Target, a putative phage tail assembly chaperone from Escherichia coli: MTFIPTVKAYNDLQNDFMPDNKIAPLKNYLRRIVIKEHRDLLNQLLEKPGMPASLATAVNNEFVPEVEITVKK

Starting antibody Fv: VH: EVQLVESGGGLVQPGGSLRLSCAASGFTSSRSMSHWVRQAPGKGLEWVAGIYHGDGKTYYADSVKGRFTISADTSKNTAYLQMNSLRAEDTAVYYCARGEGLYDMTPIYWGQGTLVTVSS VL: DIQMTQSPSSLSASVGDRVTITCRASQDVFNFLAWYQQKPGKAPKLLISWASRLQSGVPSRFSGSGSGTDFTLTISSLQPEDFATYYCQQVFSTTSTFGQGTKVEIK

Predicted complex (target, then binder):
Amino acid sequence: MTFIPTVKAYNDLQNDFMPDNKIAPLKNYLRRIVIKEHRDLLNQLLEKPGMPASLATAVNNEFVPEVEITVKK
Amino acid sequence: EVQLVESGGGLVQPGGSLRLSCAASGFTSSRSMSHWVRQAPGKGLEWVAGIYHGDGKTYYADSVKGRFTISADTSKNTAYLQMNSLRAEDTAVYYCARGEGLYDMTPIYWGQGTLVTVSS
Amino acid sequence: DIQMTQSPSSLSASVGDRVTITCRASQDVFNFLAWYQQKPGKAPKLLISWASRLQSGVPSRFSGSGSGTDFTLTISSLQPEDFATYYCQQVFSTTSTFGQGTKVEIK
Repeated sequence: MTFIPTVKAYNDLQNDFMPDNKIAPLKNYLRRIVIKEHRDLLNQLLEKPGMPASLATAVNNEFVPEVEITVKK
Repeated sequence: EVQLVESGGGLVQPGGSLRLSCAASGFTSSRSMSHWVRQAPGKGLEWVAGIYHGDGKTYYADSVKGRFTISADTSKNTAYLQMNSLRAEDTAVYYCARGEGLYDMTPIYWGQGTLVTVSS
Repeated sequence: DIQMTQSPSSLSASVGDRVTITCRASQDVFNFLAWYQQKPGKAPKLLISWASRLQSGVPSRFSGSGSGTDFTLTISSLQPEDFATYYCQQVFSTTSTFGQGTKVEIK
């Protein structure tokens, strides 16, 4: 399964993820970044218990956000 | 490097109050949680309270709800634990701890602990 | 609150042994589970986050597995410096909880 993380999608996850709301933001993040060819496969996998958390963990272990070193760029 | 330093521990009589402080230095994210975790002598770890710096919401263990208040001052990069109506069973080393990142609210950084003794 | 139960409460093992510690949650915590090592007089040290993600600087002999309600910390070849007490912590709920701890003693 192929994902293309983006800064926008990662920021949306940051804004949605809360101490009392964790799973839905992870599902939404995965849906935003999966390649078109794998959307149906993803939706099937997301029905399995624990899959949203496991997939998001795997993706973000590989993803390193491009953080600006300076504030004014 | 992130460092956490607790202060405010000491000896207090039952029914008394103490305020603990946790000063953070180094880079810390506003989208993380601060935690207080205590450990009674010879016992295990007990999570006590948490505050999410992003919205200021607070969370408490049932054992301290109504007696303890966690708060934070973003301008001082400091979290606090106000402890009221203290009991002998509150005697413990109190650690502050903090998560690092957005969806990893796991305590990564820990202070050295400050001892609170509640005794007549 | 979600109760976390560790097994065993204590164990003795020899250097080189494979050590397994289990942690059971009273309800589903997905993979929001951490493992800590604590030595006497010291603050806890994070070993594993997200049930299986090894923290930077932690020896590869440590590993974590599981999801849902049943989790395992494994030390593949016990070393003398691994004498410590180990804790699991669920970080799924807004009211986090620790297991009661497992004391590992070296024979």

The site centred on the target's F17–D20 loop, flanked by helical stretches at Y10–N15, K22–L26 and A53–N61. Binder residues are marked HC (heavy chain) or LC (light chain) and numbered sequentially along each chain; unmarked residues are the target's. Structures and the effects of replacements were inferred from a predictive model, not measured. Each candidate was built on the template, the best design so far, and displaced it only if predicted to be better.

The first candidate combined HC Y to H at position 103, LC F to L at position 30 and LC N to T at position 31. The tyrosine had contacted Y10, L13, F17 and N60, the phenylalanine I23 and G50, and the asparagine A53 and T57. The variant was predicted to associate about as readily as the template, which stayed. HC H103 hydrogen-bonded to E66 instead, LC L30 met I23 and A53, and LC T31 kept a hydrogen bond to T57. Gains and losses may have cancelled.

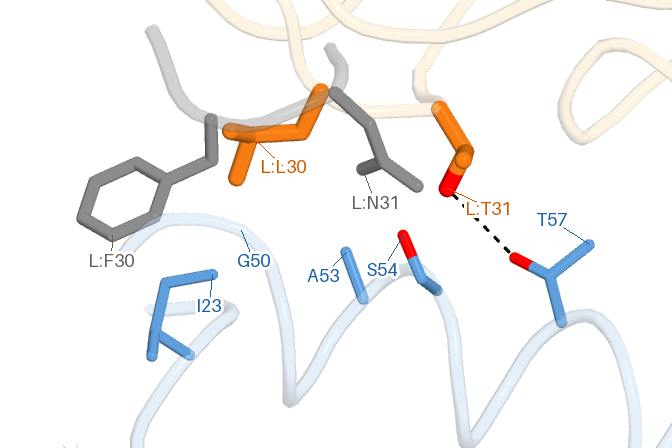
LC N to T at position 31 and F to L at position 30 near I23, A53 and T57, with old side chains gray, new ones orange and target residues blue. In every panel, a dashed line is a polar contact in that particular model; some don't hold up in repeat predictions, and the text doesn't count them.

Next came HC R to L at position 31 and HC Y to N at position 52. The arginine had bonded to the Q14 backbone and touched N15, while the tyrosine covered M18 and P19. Predicted affinity fell sharply. No reliable pose emerged, but losing both a hydrogen-bond donor and a ring over the loop could have been responsible.

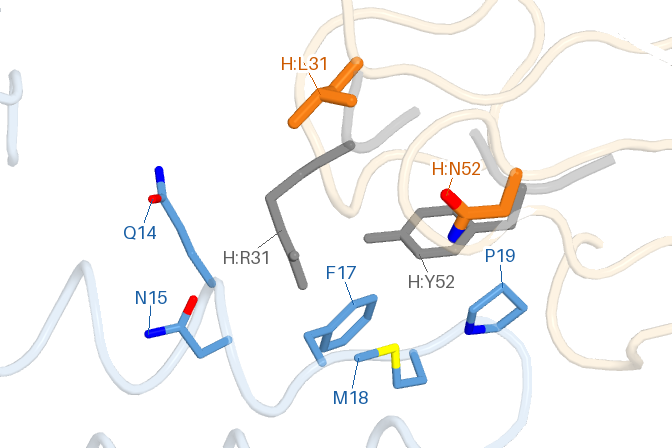
HC R to L at position 31 and Y to N at position 52, overlaid on the template's pose near Q14, N15, M18 and P19.

LC R to Q at position 53 was paired with LC F to V at position 92. The arginine had grazed N61, and the phenylalanine's backbone had bonded to K22. According to the model, the pair likely diminished binding. The pose was uncertain, and the old contacts offered little explanation.

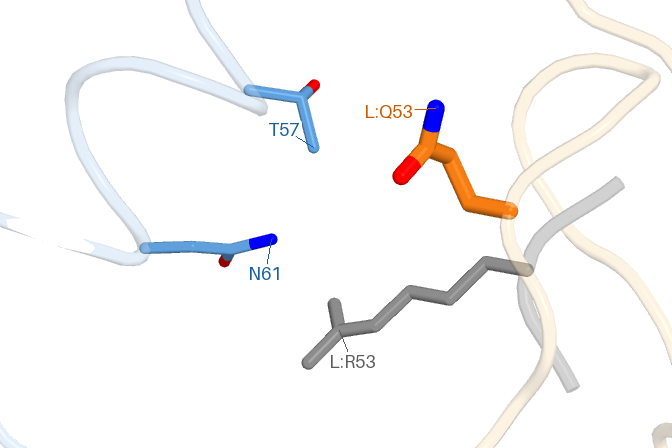
LC R to Q at position 53, near T57 and N61.

Another candidate joined LC W to Y at position 50, where the indole lay against T57, with LC F to Q at position 92, whose backbone held K22. Its predicted grip loosened. The model settled on no dependable pose; reduced aromatic surface was one possible cause.

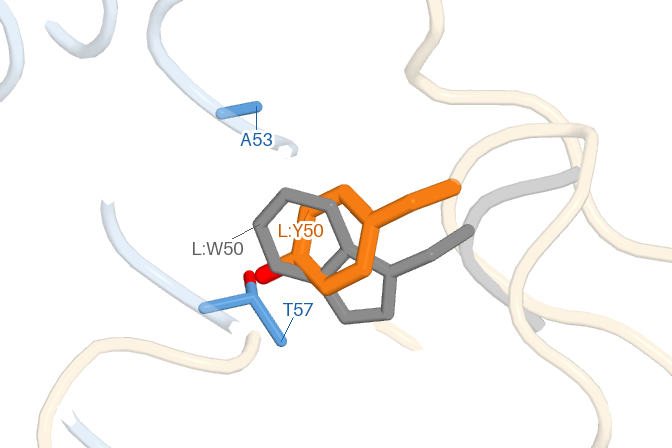
LC W to Y at position 50, near A53 and T57.

The binder was then altered by HC D to E at position 55 and HC D to Q at position 104. The former aspartate had only brushed M18, and the latter had no stable contact. The predicted grip tightened greatly, and this became the template. HC E55 remained marginal, but HC Q104 bonded to the F17 backbone and nestled against F17, M18 and P19, while HC M105 withdrew from F17 and M18. A longer, neutral amide can donate a hydrogen bond where aspartate cannot, making it the likelier contributor, though it was not tested alone.

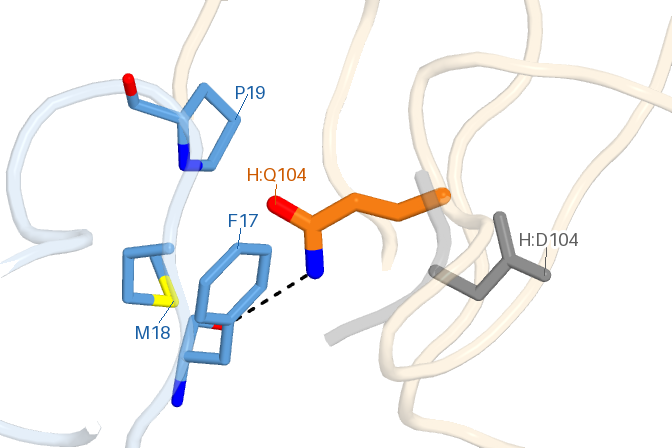
HC D to Q at position 104 beside F17, M18 and P19, with the earlier binder overlaid on the candidate's pose.

HC R to Y at position 31 came with HC G to S at position 101 and LC F to Q at position 92. The arginine had bonded to the N15 backbone, the glycine had skirted Q14 and F17, and the phenylalanine's backbone had bonded to K22. This variant was predicted to associate far less readily than the template. Without a trustworthy pose, the cause remained unresolved.

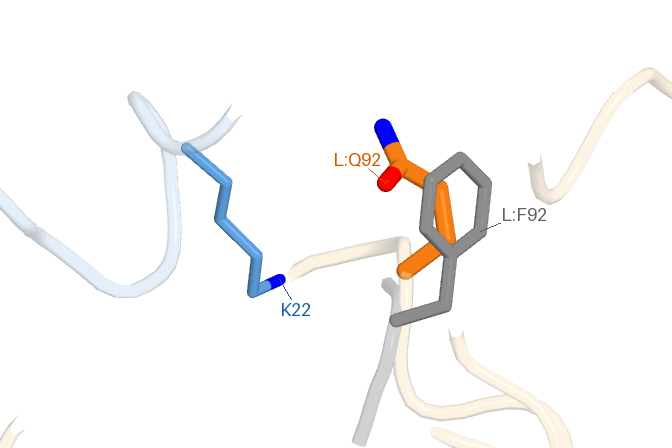
LC F to Q at position 92, near K22.

The following candidate carried HC Y to F at position 52 and LC N to T at position 31. The tyrosine had rested on M18; the asparagine had touched A53 and bonded to T57. Predicted affinity rose, and both replacements entered the template. HC F52 covered M18 and P19, while LC T31 bonded to T57 and the A53 backbone. Nearby, LC S52 took over a bond to N61 from LC R53. A plain ring may have suited the nonpolar loop, and a short hydroxyl side chain the helix.

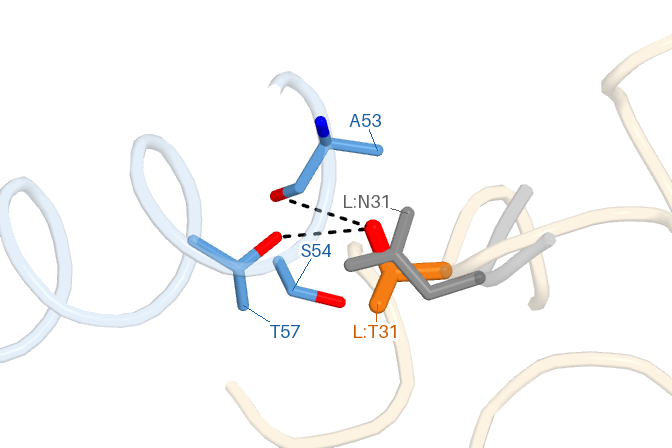
LC N to T at position 31, beside A53, S54 and T57.

HC Y to V at position 103 accompanied LC F to P at position 30. By now the tyrosine only grazed Y10, and the phenylalanine lay against P49 and G50. The model suggested that these changes likely weakened binding. HC V103 made no lasting contact, LC P30 retained only G50, and LC V91 lost its backbone bond to K22. Proline may have constrained the light-chain loop unfavorably.

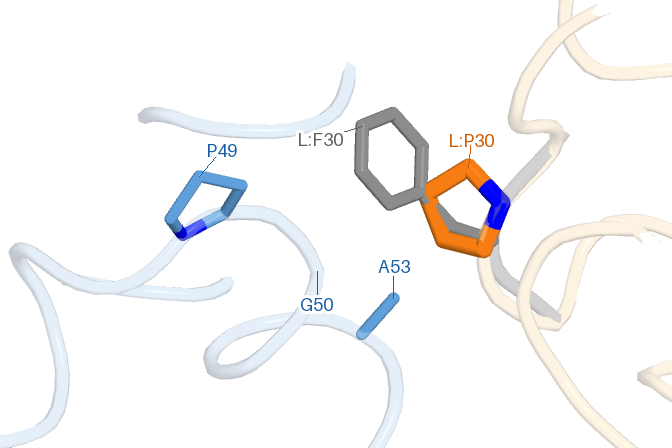
LC F to P at position 30, near P49, G50 and A53.

One candidate combined HC E to D at position 55, HC Y to N at position 109 and LC F to Q at position 30. The glutamate had brushed M18, the tyrosine had no persistent contact, and the phenylalanine had met P49 and G50. The predicted grip tightened, giving a new template. LC Q30 lay against G50 and A53, while both HC positions stayed peripheral. A slimmer polar side chain may have suited this edge, but the contacts did not clearly explain the gain.

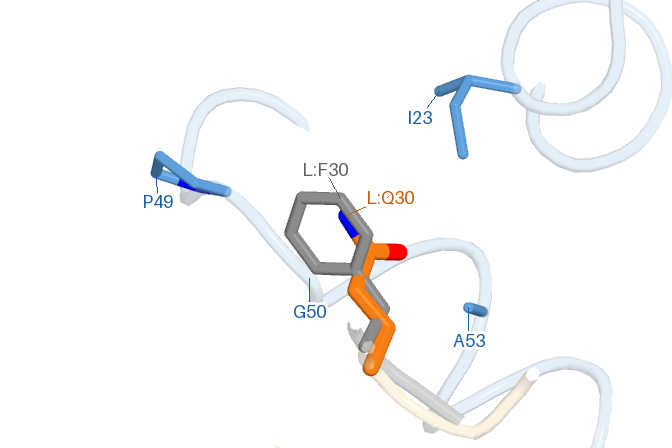
LC F to Q at position 30, near I23, P49, G50 and A53.

The template was next altered by LC Q to M at position 30 and LC T to F at position 94, which had touched G50 and A53, and D20, respectively. Its modelled grip loosened. LC M30 added contact with I23, and LC F94 met P19 instead of D20. Giving up a polar neighbor for the acidic D20 may have outweighed the added hydrophobic contact.

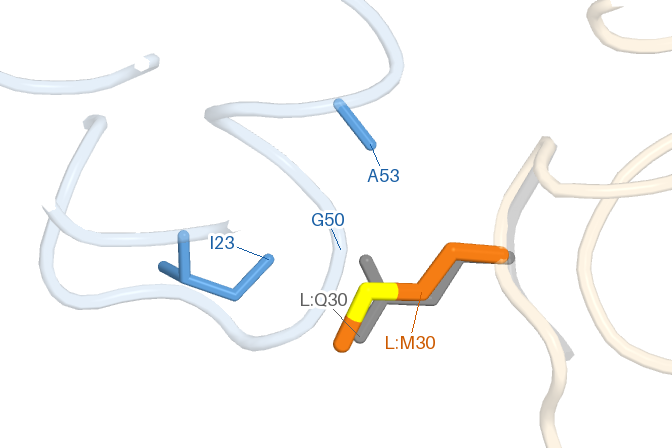
LC Q to M at position 30, near I23, G50 and A53.

HC G to M at position 101 was tried with LC V to L at position 91. The glycine had sat lightly by Q14 and F17, and the valine's backbone had bonded to K22. The variant was expected to associate much less readily. LC L91 kept that bond and HC M101 pressed against Q14 and F17, but HC L102 and HC Q104 both lost F17. The added side chain probably crowded its neighbors out.

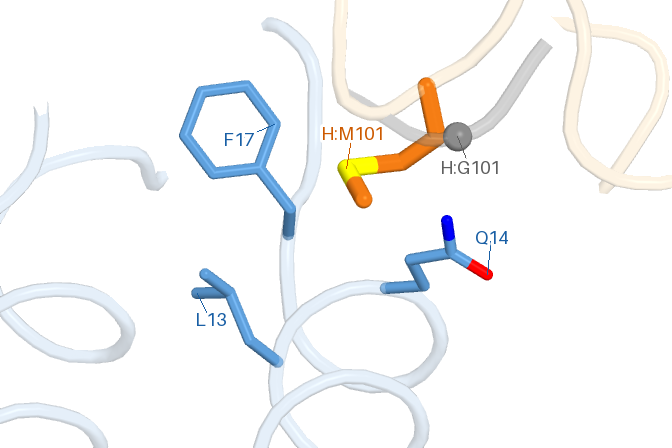
HC G to M at position 101, beside L13, Q14 and F17.

A further candidate made HC R to Y at position 31 and LC S to N at position 52. The arginine had bonded to the N15 backbone, and the serine to N61. Computed affinity fell. Both new residues still hydrogen-bonded to the same partners, though HC Y31 no longer used the backbone, so the contacts explained little.

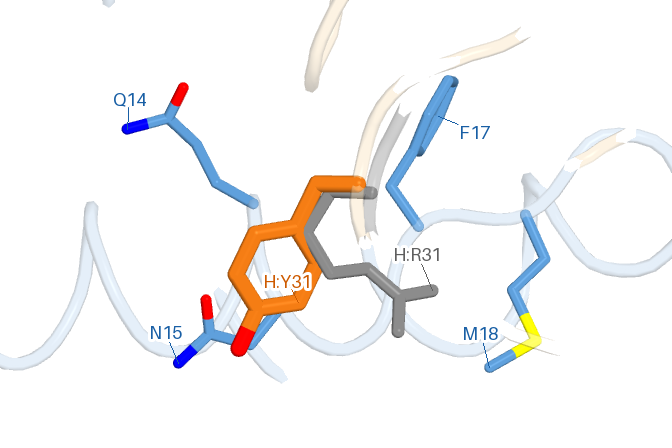
HC R to Y at position 31, near Q14, N15, F17 and M18.

LC T to F at position 31, LC F to V at position 32 and LC S to A at position 93 came together. The threonine had bonded to T57, the phenylalanine had spanned F17, K22, I23 and A53, and the serine had grazed K22. From what the model said, binding likely diminished greatly. LC F31 touched A53 and S54 without the T57 bond, LC V32 scarcely reached A53, and LC A93 stayed marginal. Valine was probably too small to bridge the loop and helices.

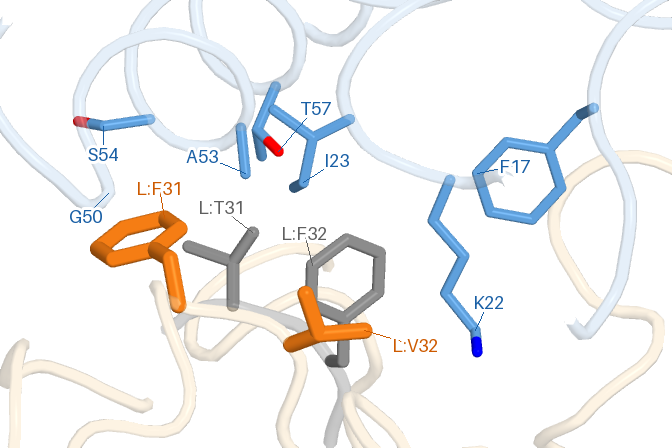
LC T to F at position 31 and F to V at position 32, near F17, K22, I23, A53 and T57.

HC Y to R at position 59 was combined with LC S to Q at position 52 and LC T to N at position 94. The old residues had contacted P19, N61 and D20, respectively. The predicted grip slackened. HC R59 kept P19 and formed a salt bridge with D20, but LC Q52 traded the N61 bond for contact with T57, and LC N94 left D20. With HC M105 also losing P19 and LC W50 losing T57, the new charge pair apparently could not compensate.

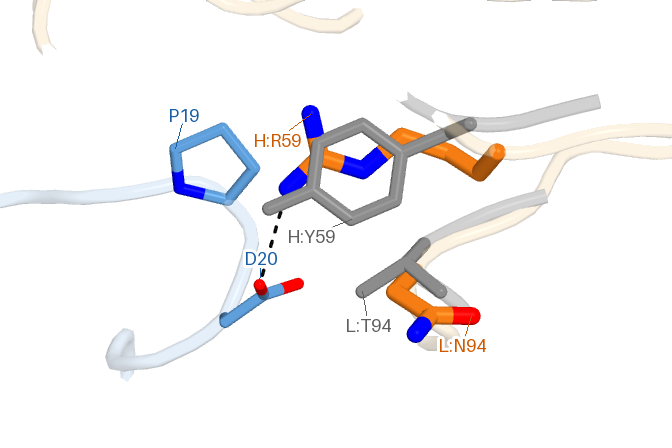
HC Y to R at position 59 and LC T to N at position 94, beside P19 and D20.

The binder was also altered by LC T to R at position 31 and LC S to H at position 52, where hydroxyl side chains had bonded to T57 and N61. Its predicted grip loosened substantially. LC R31 met S54, LC H52 only skimmed the helix, and both bonds vanished, along with the contact between LC W50 and T57. The larger residues probably fitted poorly so close to the helix.

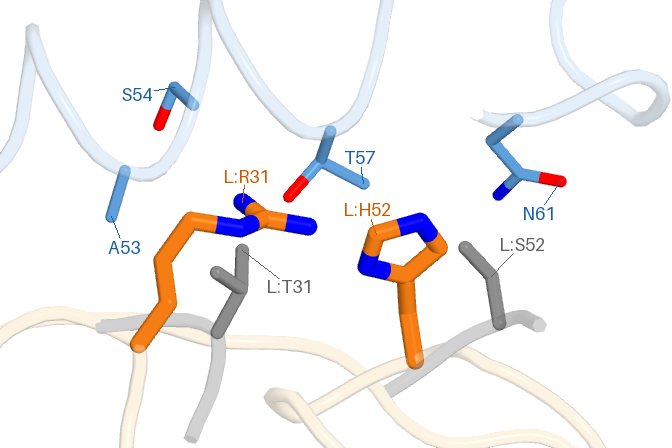
LC T to R at position 31 and S to H at position 52, near S54, T57 and N61.

HC D to A at position 55 went with LC R to K at position 53. The aspartate had brushed M18, and the arginine had bonded to the N60 backbone. The variant was predicted to associate less readily. HC A55 had no regular contact, and LC K53 merely approached N60 and N61. Lysine kept the charge but perhaps lacked arginine's reach and bonding geometry.

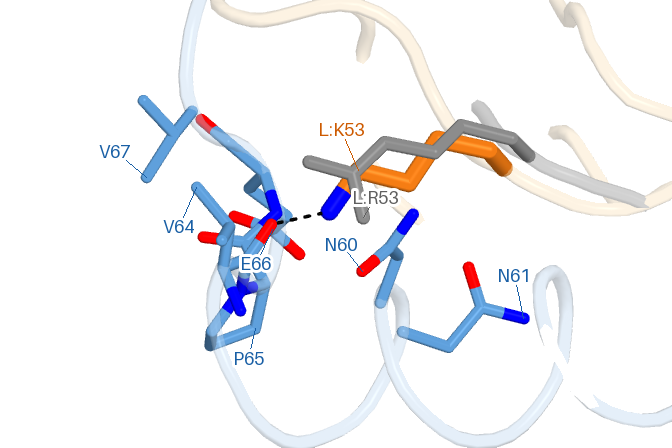
LC R to K at position 53, near N60, N61 and E66.

HC L to M at position 102 was paired with LC T to E at position 31. The leucine had sat among Y10, L13, Q14 and F17, and the threonine had bonded to T57. Predicted affinity dropped. HC M102 lost Y10 and F17 while gaining a backbone bond to Q14, and LC E31 bonded to S54 instead. LC F32 also left F17 and LC W50 left T57, suggesting that new hydrogen bonds had not repaid the lost packing.

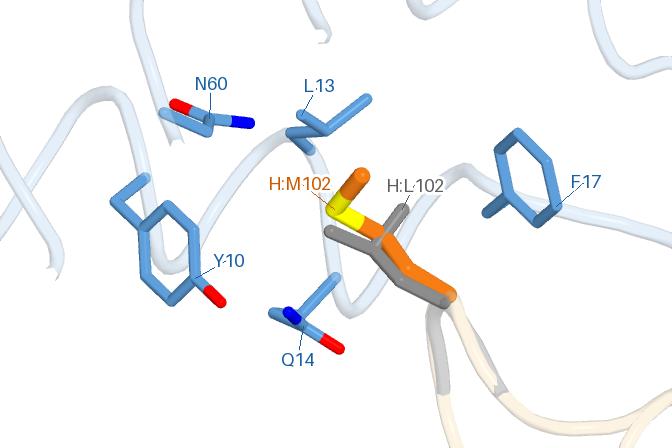
HC L to M at position 102, among Y10, L13, Q14 and F17.

Another candidate carried HC L to Y at position 102 and HC Y to V at position 103. The leucine had contacted Y10, L13, Q14 and F17, and the tyrosine had grazed Y10. The model indicated that binding likely weakened greatly. HC Y102 kept the leucine's partners and added N60, but HC V103 made no stable contact, HC Q104 lost M18 and P19, and LC V91 lost K22. The larger ring may have displaced the neighboring contacts.

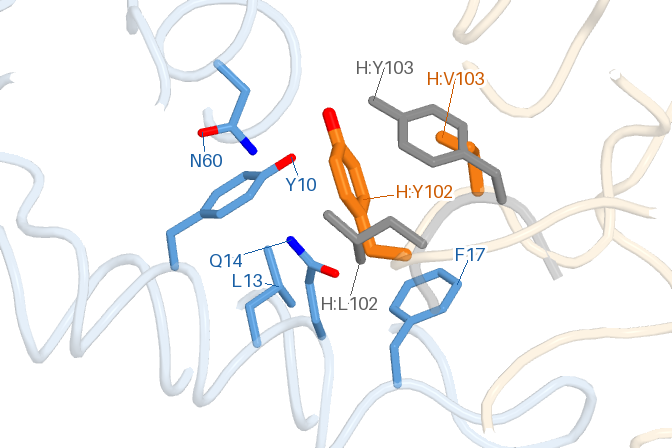
HC L to Y at position 102 and Y to V at position 103, near Y10, L13, Q14, F17 and N60.

The best design was the ninth candidate, with a confidently modelled interface and far better predicted binding than the start. It retained HC F52, HC Q104, HC N109, LC Q30 and LC T31, with HC position 55 back at aspartate.

Its sequence: VH: EVQLVESGGGLVQPGGSLRLSCAASGFTSSRSMSHWVRQAPGKGLEWVAGIFHGDGKTYYADSVKGRFTISADTSKNTAYLQMNSLRAEDTAVYYCARGEGLYQMTPINWGQGTLVTVSS VL: DIQMTQSPSSLSASVGDRVTITCRASQDVQTFLAWYQQKPGKAPKLLISWASRLQSGVPSRFSGSGSGTDFTLTISSLQPEDFATYYCQQVFSTTSTFGQGTKVEIK

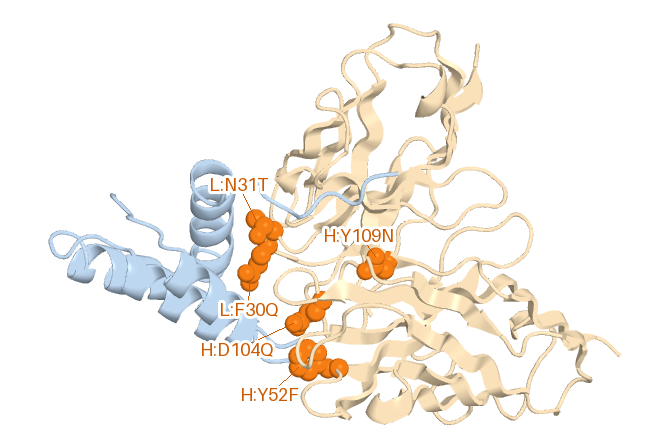
The final complex, with the target pale blue, the binder pale orange and side chains that differ from the start as orange spheres.

Replacements always came in groups, so individual preferences remained inferences. The predictions favored close coverage of the F17–P19 loop: a neutral donor at HC 104, leucine at HC 102, room left by HC G101, and rings at HC 52 and HC 59, with HC M33 and HC M105 also on P19. HC R31 held N15, and HC K57 formed a salt bridge with D20. On the light chain, they favored large aromatics at positions 32 and 50 beside F17, small hydroxyl residues at 31 and 52 for T57 and N61, glutamine at 30, arginine at 53 and threonine at 94, with the backbones of LC V91 and LC F92 holding K22. They disfavored added bulk at HC 101, HC 102, LC 31 and LC 52, removal of the ring at LC 32 or LC 92, and new contacts gained at the expense of those with F17, P19 or T57.